Side-chain substitutions in a minibinder for an Activator of Hsp90 ATPase homologue domain

The target is Activator of Hsp90 ATPase homologue 1/2-like C-terminal domain-containing protein.

Target sequence: MDKVINLTETVCCSVAEAFQCFTDVRRVCQWLTLEANITPQVAGEYELFWDPENKNINSTIGCKITAISKNQLLAFEWKSPVMFKSFANTGDPLTHVVVSFHSLGDKTVIHLIHSGWRASPEWQEACAWQQRAWETAFDNLKSMFF

Starting binder: MKVKRELTDEEQEALRSMARTKRRYKRAHRFLRWYARELARELVERPIDAPDDVIAAAEELLR

Backbone model:
Amino acid sequence: MDKVINLTETVCCSVAEAFQCFTDVRRVCQWLTLEANITPQVAGEYELFWDPENKNINSTIGCKITAISKNQLLAFEWKSPVMFKSFANTGDPLTHVVVSFHSLGDKTVIHLIHSGWRASPEWQEACAWQQRAWETAFDNLKSMFF
Amino acid sequence: MKVKRELTDEEQEALRSMARTKRRYKRAHRFLRWYARELARELVERPIDAPDDVIAAAEELLR
């Protein structure tokens, strides 16, 4: 049975600002990655680079947005770090992230689903690594707001 | 004696490149520091058989 990463976090900002944290290059680079190339439309790029000097690895180069609804929903393809690349980044389909945004007073509830993790031990290791990465990234995002 | 892990050429270059990137941006980006350390931890979980500069890069990322 394939695993699903399922995270829910509350951020002390408006839904518009939370959405921009995932879709605006300058905002994404404040908490999640070092460089990004994002075209916020279906089939637009969703490319994140943790190492700008070697963009073909440790990046989501070639990944596309699969769904977008302003301030409500963003979905995109994903690629894994170099140690998981041989199986995670060559597979069809790639793993896939869906992020939803829900207003809660002056705060936003963000729900993230990351799916496509196959059952083999190497896939489960990649999934566990990615879950820790998302949890750490969200801690950084939350620390930007009070 | 533990069997050493052979890193692919791409994994070796990833460690070299990330060490350069970490040194360039290390004080400016908290998530990058975490990412770099966890990348290295995953790659060198077991002892590695690699050139000295790759080993030095891994050690830098683990700091």

All structures and outcomes here are predicted by a model, and none has been measured.

1. The first candidate makes S17N, H29K and R30P in the starting binder. Ser17 hydrogen-bonds to target Asp51 and His29 to the backbone of target Thr33, while Arg30 grazes target Asn140 and Ser143. It comes out far ahead in the prediction and becomes the baseline. Asn17 keeps the bond and adds packing, Lys29 bonds to the target's Cys29 backbone, and Pro30 has no lasting contact. Proline may steady the start of helix 2, though its contribution isn't isolated.

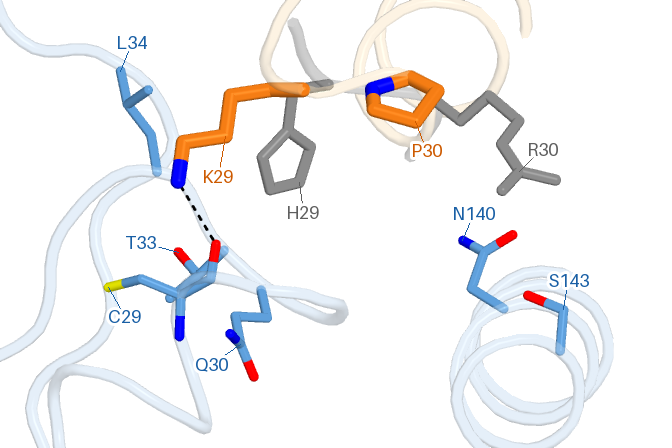
H29K and R30P near target Cys29, Thr33 and Asn140, with old side chains gray, new ones orange and target residues blue. Throughout, dashed lines are the polar contacts of just the one model drawn; the text goes by what most predictions agree on, which may be fewer bonds.

2. T21W, F31Y and W34S replace residues resting on target Pro52, on Trp31 through Thr33, and on Arg132, Ala133 and Thr136, respectively. The calculation strongly disfavors them and finds no reliable binding position. Losing the binder's large Trp34 ring is one plausible cause.

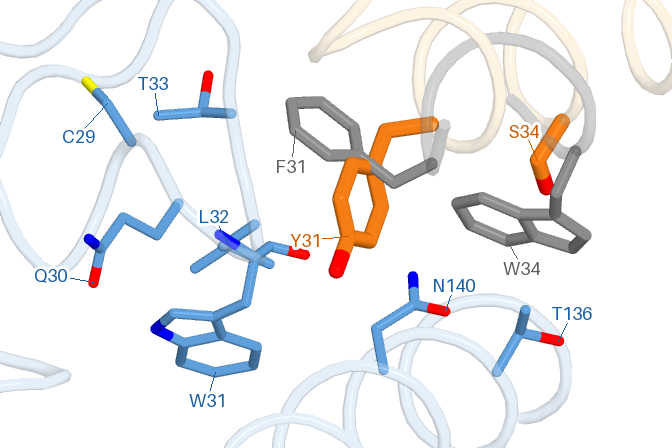
F31Y and W34S overlaid on the baseline pose, near target Leu32 and Thr136.

3. L32I, Y35L and L39K all fall in helix 2. Leu32 skims target Leu34, Tyr35 lies against target Trp50 and Trp129, and Leu39 meets target Asn58 and Met83. This candidate finishes far behind, without a dependable pose. Removing a ring and adding a charge probably suits this largely nonpolar patch poorly.

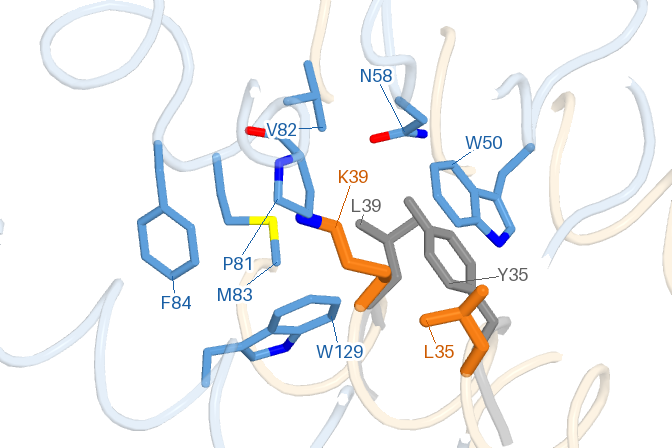
L39K and Y35L overlaid on the baseline pose, near target Trp50, Met83 and Trp129.

4. Next come N17S, P30R and Y35F. Asn17 bonds to target Asp51, Pro30 has no steady partner, and Tyr35 touches target Trp50 and Trp129. The set is heavily disfavored. Yet Ser17 keeps the bond, Arg30 bonds to target Asn140 and Ser143, and Phe35 retains both tryptophans. The cost may lie in losing proline's rigidity or tyrosine's hydroxyl.

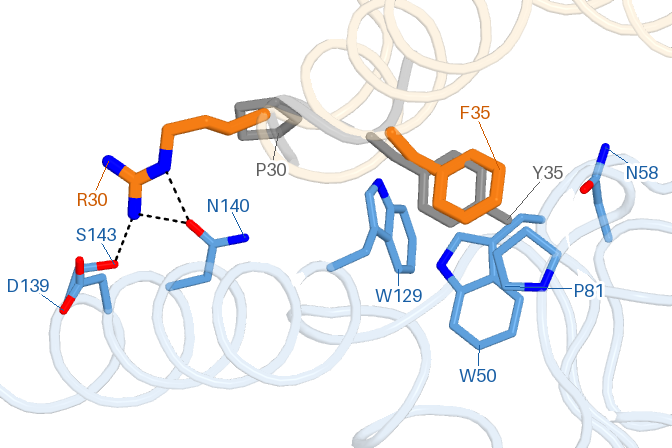
Y35F and P30R with target Trp50, Trp129, Asn140 and Ser143.

5. E13N alters a glutamate that bonds to target Asn54 and touches Ile57, while L32A trims a leucine just reaching target Leu34. The prediction puts the pair far behind. Ala32 contacts Leu34, but Asn13 loses hold of the target, perhaps because it is shorter.

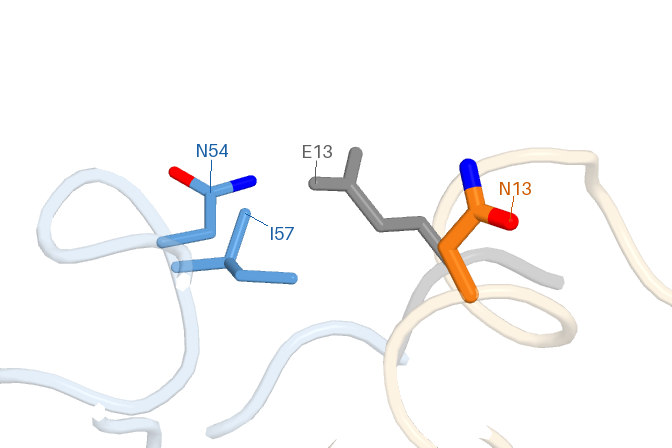
E13N with target Asn54 and Ile57.

6. L32F changes that same leucine beside target Leu34, and P47M changes a loop residue with no regular target contact. The calculation favors this candidate, and both substitutions enter the baseline. Phe32 settles against Leu34 while Met47 stays uninvolved, so fuller hydrophobic packing is the likelier explanation.

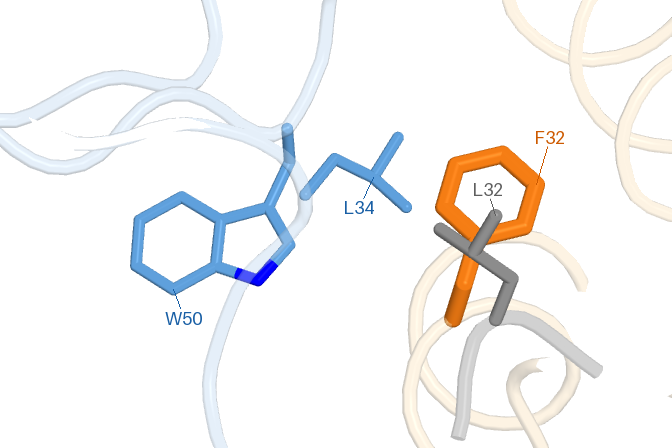
L32F with target Leu34 and Trp50.

7. R20Y, F31Q and Y35L come together. Arg20 pairs with target Glu53, Phe31 nestles among target Leu32, Trp50, Ala133, Thr136 and Ala137, and Tyr35 contacts target Trp50, Asn58, Pro81 and Trp129. The result falls far behind. No convincing complex emerges, plausibly because two well-packed rings disappear at once.

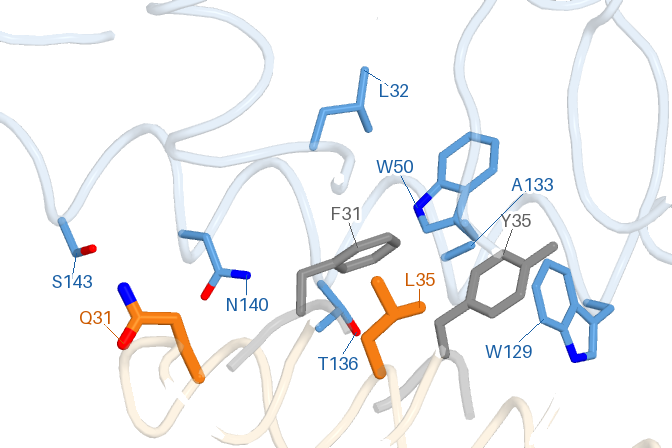
F31Q and Y35L overlaid on the baseline pose, near target Leu32, Trp50 and Trp129.

8. A14Q enlarges an alanine lightly touching target Asp51, Ile57, Asn58 and Val82, and E38D shortens a glutamate lying on target Trp129. They are strongly disfavored. Gln14 bonds to target Asn58 and Asp38 pairs with target Arg132, but binder Met18 loses target Trp50 and Asn58. The new polar contacts may come at the expense of neighboring packing.

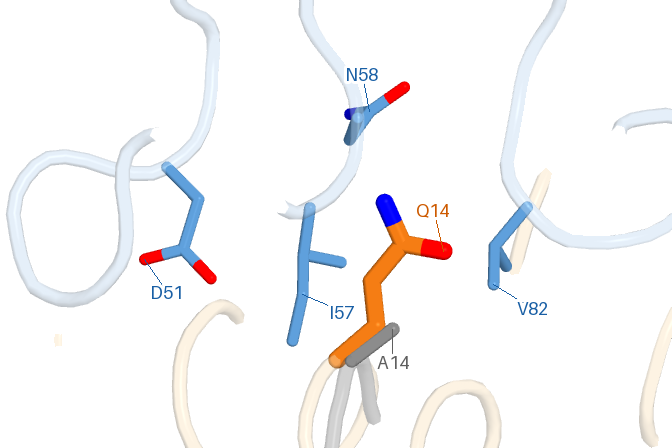
A14Q with target Asp51, Ile57, Asn58 and Val82.

9. N17S is paired with K26P. Asn17 bonds to target Asp51, whereas Lys26, in the loop, has no consistent partner. The prediction is about level, so the baseline stays. Ser17 preserves the bond and Pro26 remains free of the target, suggesting both are tolerated.

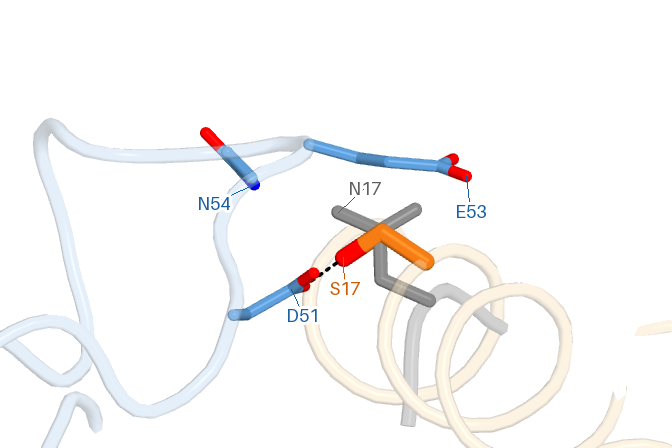
N17S with target Asp51, Glu53 and Asn54.

10. E11W and R46S replace a glutamate against target Val82 and an arginine salt-bridged to target Glu125. This candidate trails by a wide margin. Trp11 additionally reaches target Met83, but Ser46 loses the bridge and binder Lys2 also leaves Glu125, which may outweigh the extra packing.

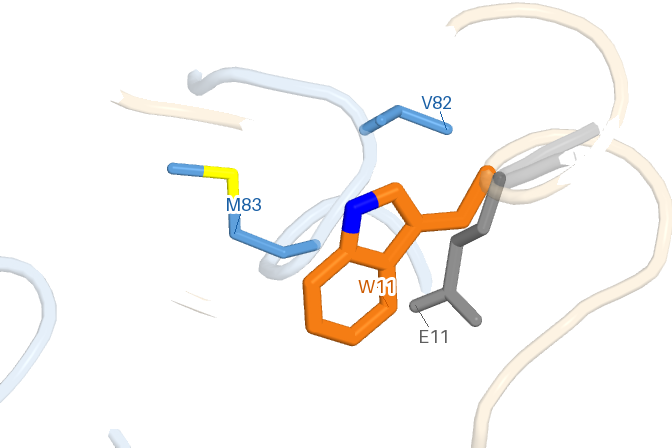
E11W with target Val82 and Met83.

11. A14Y and F31D change the alanine near target Ile57 and the ring lodged against target Leu32, Trp50 and Ala137. The calculation disfavors them sharply and cannot place the binder with confidence. A carboxylate in a hydrophobic site is probably costly, and Tyr14 may crowd its surroundings.

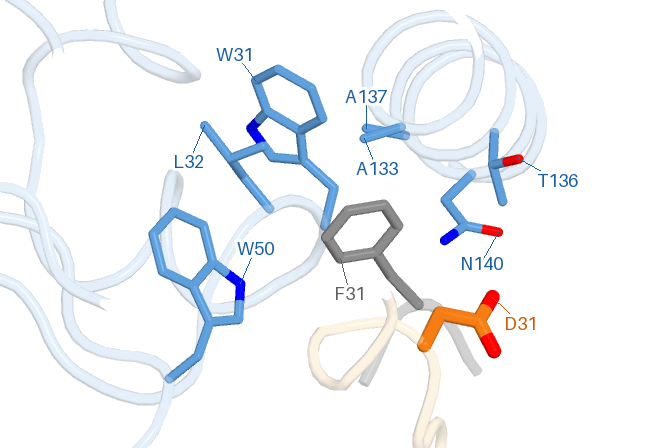
F31D overlaid on the baseline pose, near target Leu32, Trp50 and Ala137.

12. This candidate combines K2Q, N17L and K29V. Lys2 touches target Glu125, Asn17 bonds to target Asp51, and Lys29 bonds to the target's Cys29 backbone. It comes out far behind. Gln2 hardly reaches Glu125, Leu17 only packs against Asp51 and Glu53, and Val29 rests on target Gln30. Losing two hydrogen-bonding side chains is a likely contributor.

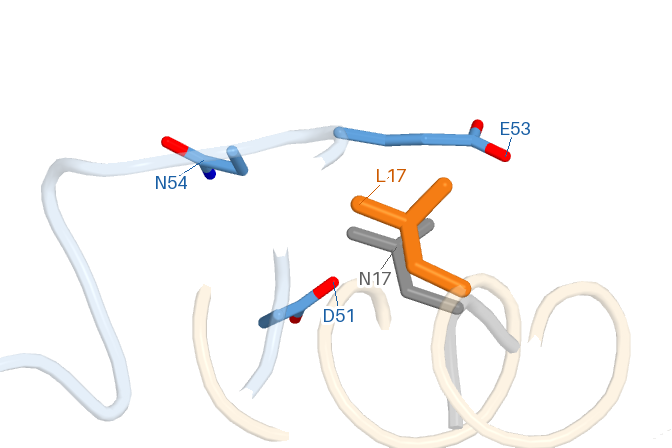
N17L with target Asp51, Glu53 and Asn54.

13. M18Y and K29R exchange a methionine against target Trp50, Asp51 and Asn58, and the lysine bonded to target Cys29. The pair is disfavored. Tyr18 bonds to the backbone of target Trp50 and Asp51, but Arg29 makes only glancing contact. Either the looser loop or the bulkier ring could be responsible.

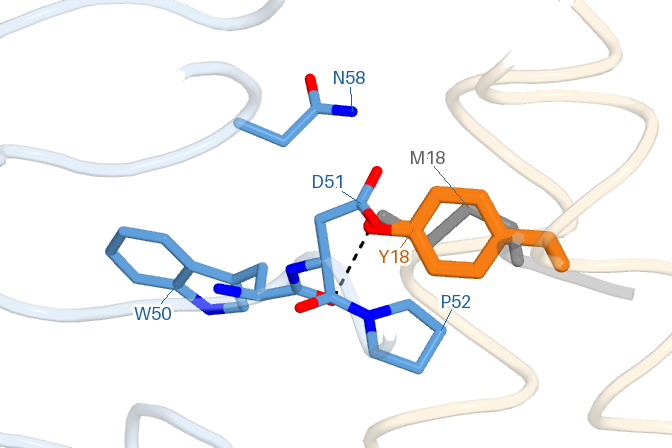
M18Y with target Trp50, Asp51, Pro52 and Asn58.

14. K2N and L39H affect residues touching target Glu125 and Met83, respectively. The prediction leaves this candidate far behind, with no trustworthy pose. Polar histidine may be a poor replacement for leucine against methionine.

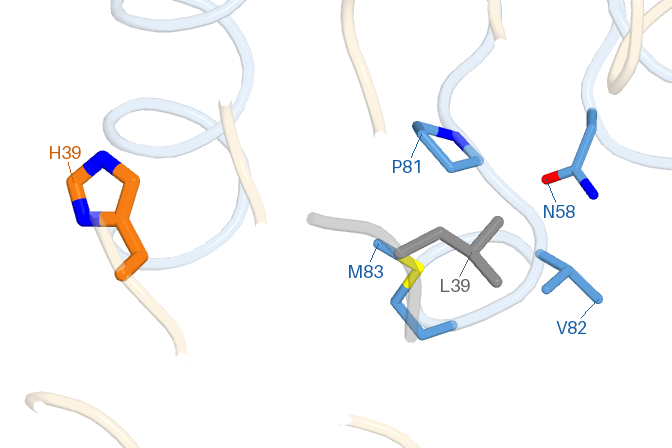
L39H overlaid on the baseline pose, near target Asn58 and Met83.

15. N17S and K29H restore starting residues where Asn17 bonds to target Asp51 and Lys29 contacts target Cys29 and Leu34. The candidate comes out ahead and becomes the baseline. Ser17 keeps its bond, while His29 lies along target Gln30 through Thr33, bonding to the backbone of Trp31 and Thr33. Since N17S made little difference alongside K26P, histidine probably supplies the gain.

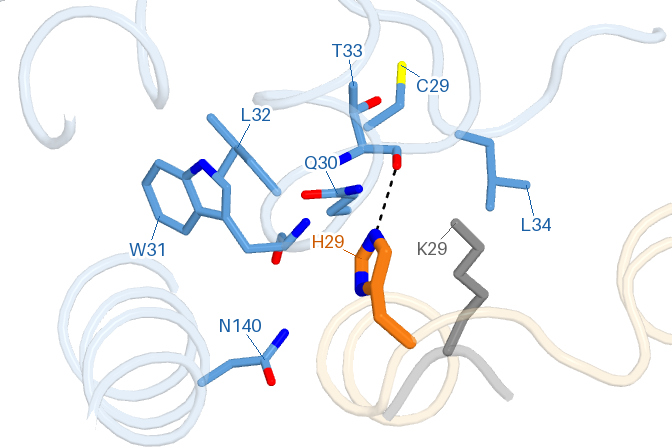
K29H with target Cys29 through Leu34.

16. S17K and H29V replace the serine bonded to target Asp51 and the histidine bonded to target Trp31 and Thr33. The calculation disfavors the change. Lys17 now touches target Asn54 and Val29 only target Gln30, so the missing hydrogen bonds are a reasonable explanation.

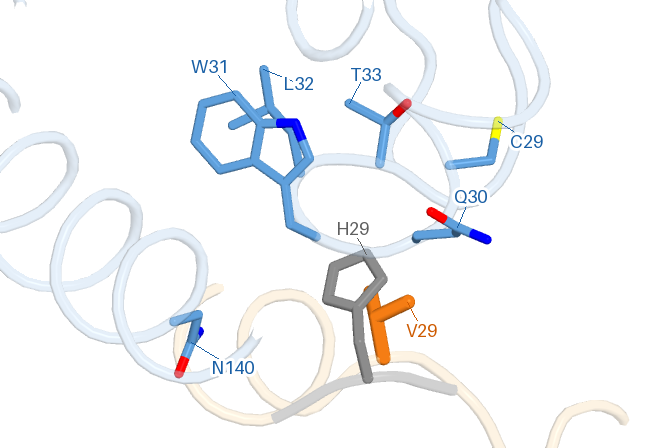
H29V with target Gln30, Trp31 and Thr33.

17. R24H and Y25N alter an arginine paired with target Glu53 and a tyrosine on target Leu34 and Pro52. The outcome is roughly a tie, and neither is carried forward. His24 hydrogen-bonds to Glu53 and Asn25 still meets Leu34, apparently preserving enough contact.

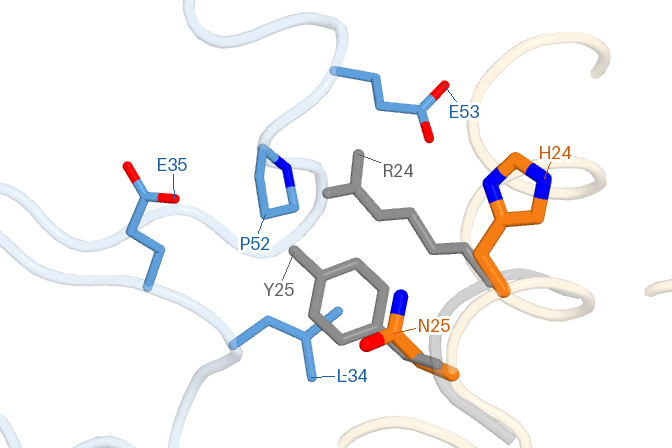
Y25N and R24H with target Leu34, Pro52 and Glu53.

18. E11Y, Y25W and L39I change residues lying on target Val82, on Leu34 and Pro52, and on Asn58 and Met83, respectively. Together they come out behind. Tyr11 adds target Met83, Trp25 keeps its partners, and Ile39 trades target Asn58 for Val82. Binder Glu42 loses target Trp129 and Arg132, which suggests helix 2 sits less well.

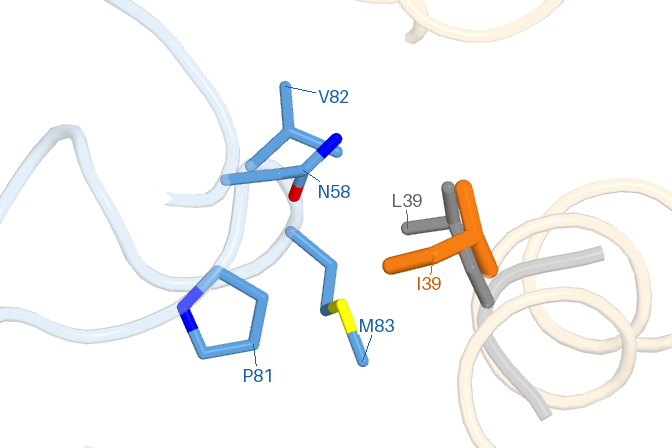
L39I with target Asn58, Pro81, Val82 and Met83.

The best design overall is candidate 15, which differs from the start by R30P, L32F and P47M and comes out far ahead of it in the prediction.

Final binder: MKVKRELTDEEQEALRSMARTKRRYKRAHPFFRWYARELARELVERMIDAPDDVIAAAEELLR

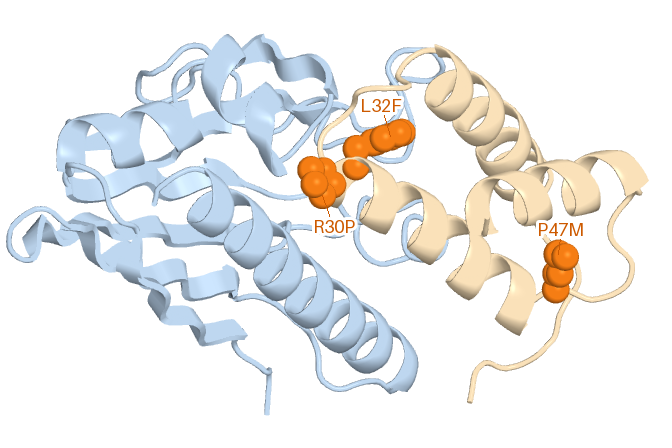
The final complex, with the target pale blue, the binder pale orange and side chains that differ from the start as orange spheres.

For this target, the predictions favor a hydrophobic face on binder helix 2: Phe31 against target Leu32 and Ala137, Phe32 on target Leu34, Trp34 along the target helix from Trp129 to Thr136, Tyr35 against target Trp50 and Trp129, and Leu39 on target Met83. Just before that face, they favor binder Pro30, probably for shape, and His29, which hydrogen-bonds to the target backbone.

Around this core, the favored binder has a small Ala14, a flexible Met18 on target Trp50, and a short hydrogen-bond donor at position 17 for target Asp51. Its charges complement the target's, with Arg20 and Arg24 facing target Glu53, Arg46 facing target Glu125, Glu10 facing target Lys85 and Glu42 facing target Arg132. Binder positions 24 to 26 appear more forgiving.

The calculation disfavors candidates that remove the core rings, put polar residues at binder positions 31 or 39, enlarge position 14, or give up the hydrogen bonds at 17 and 29. Because these substitutions come in groups, each single-position preference remains an inference.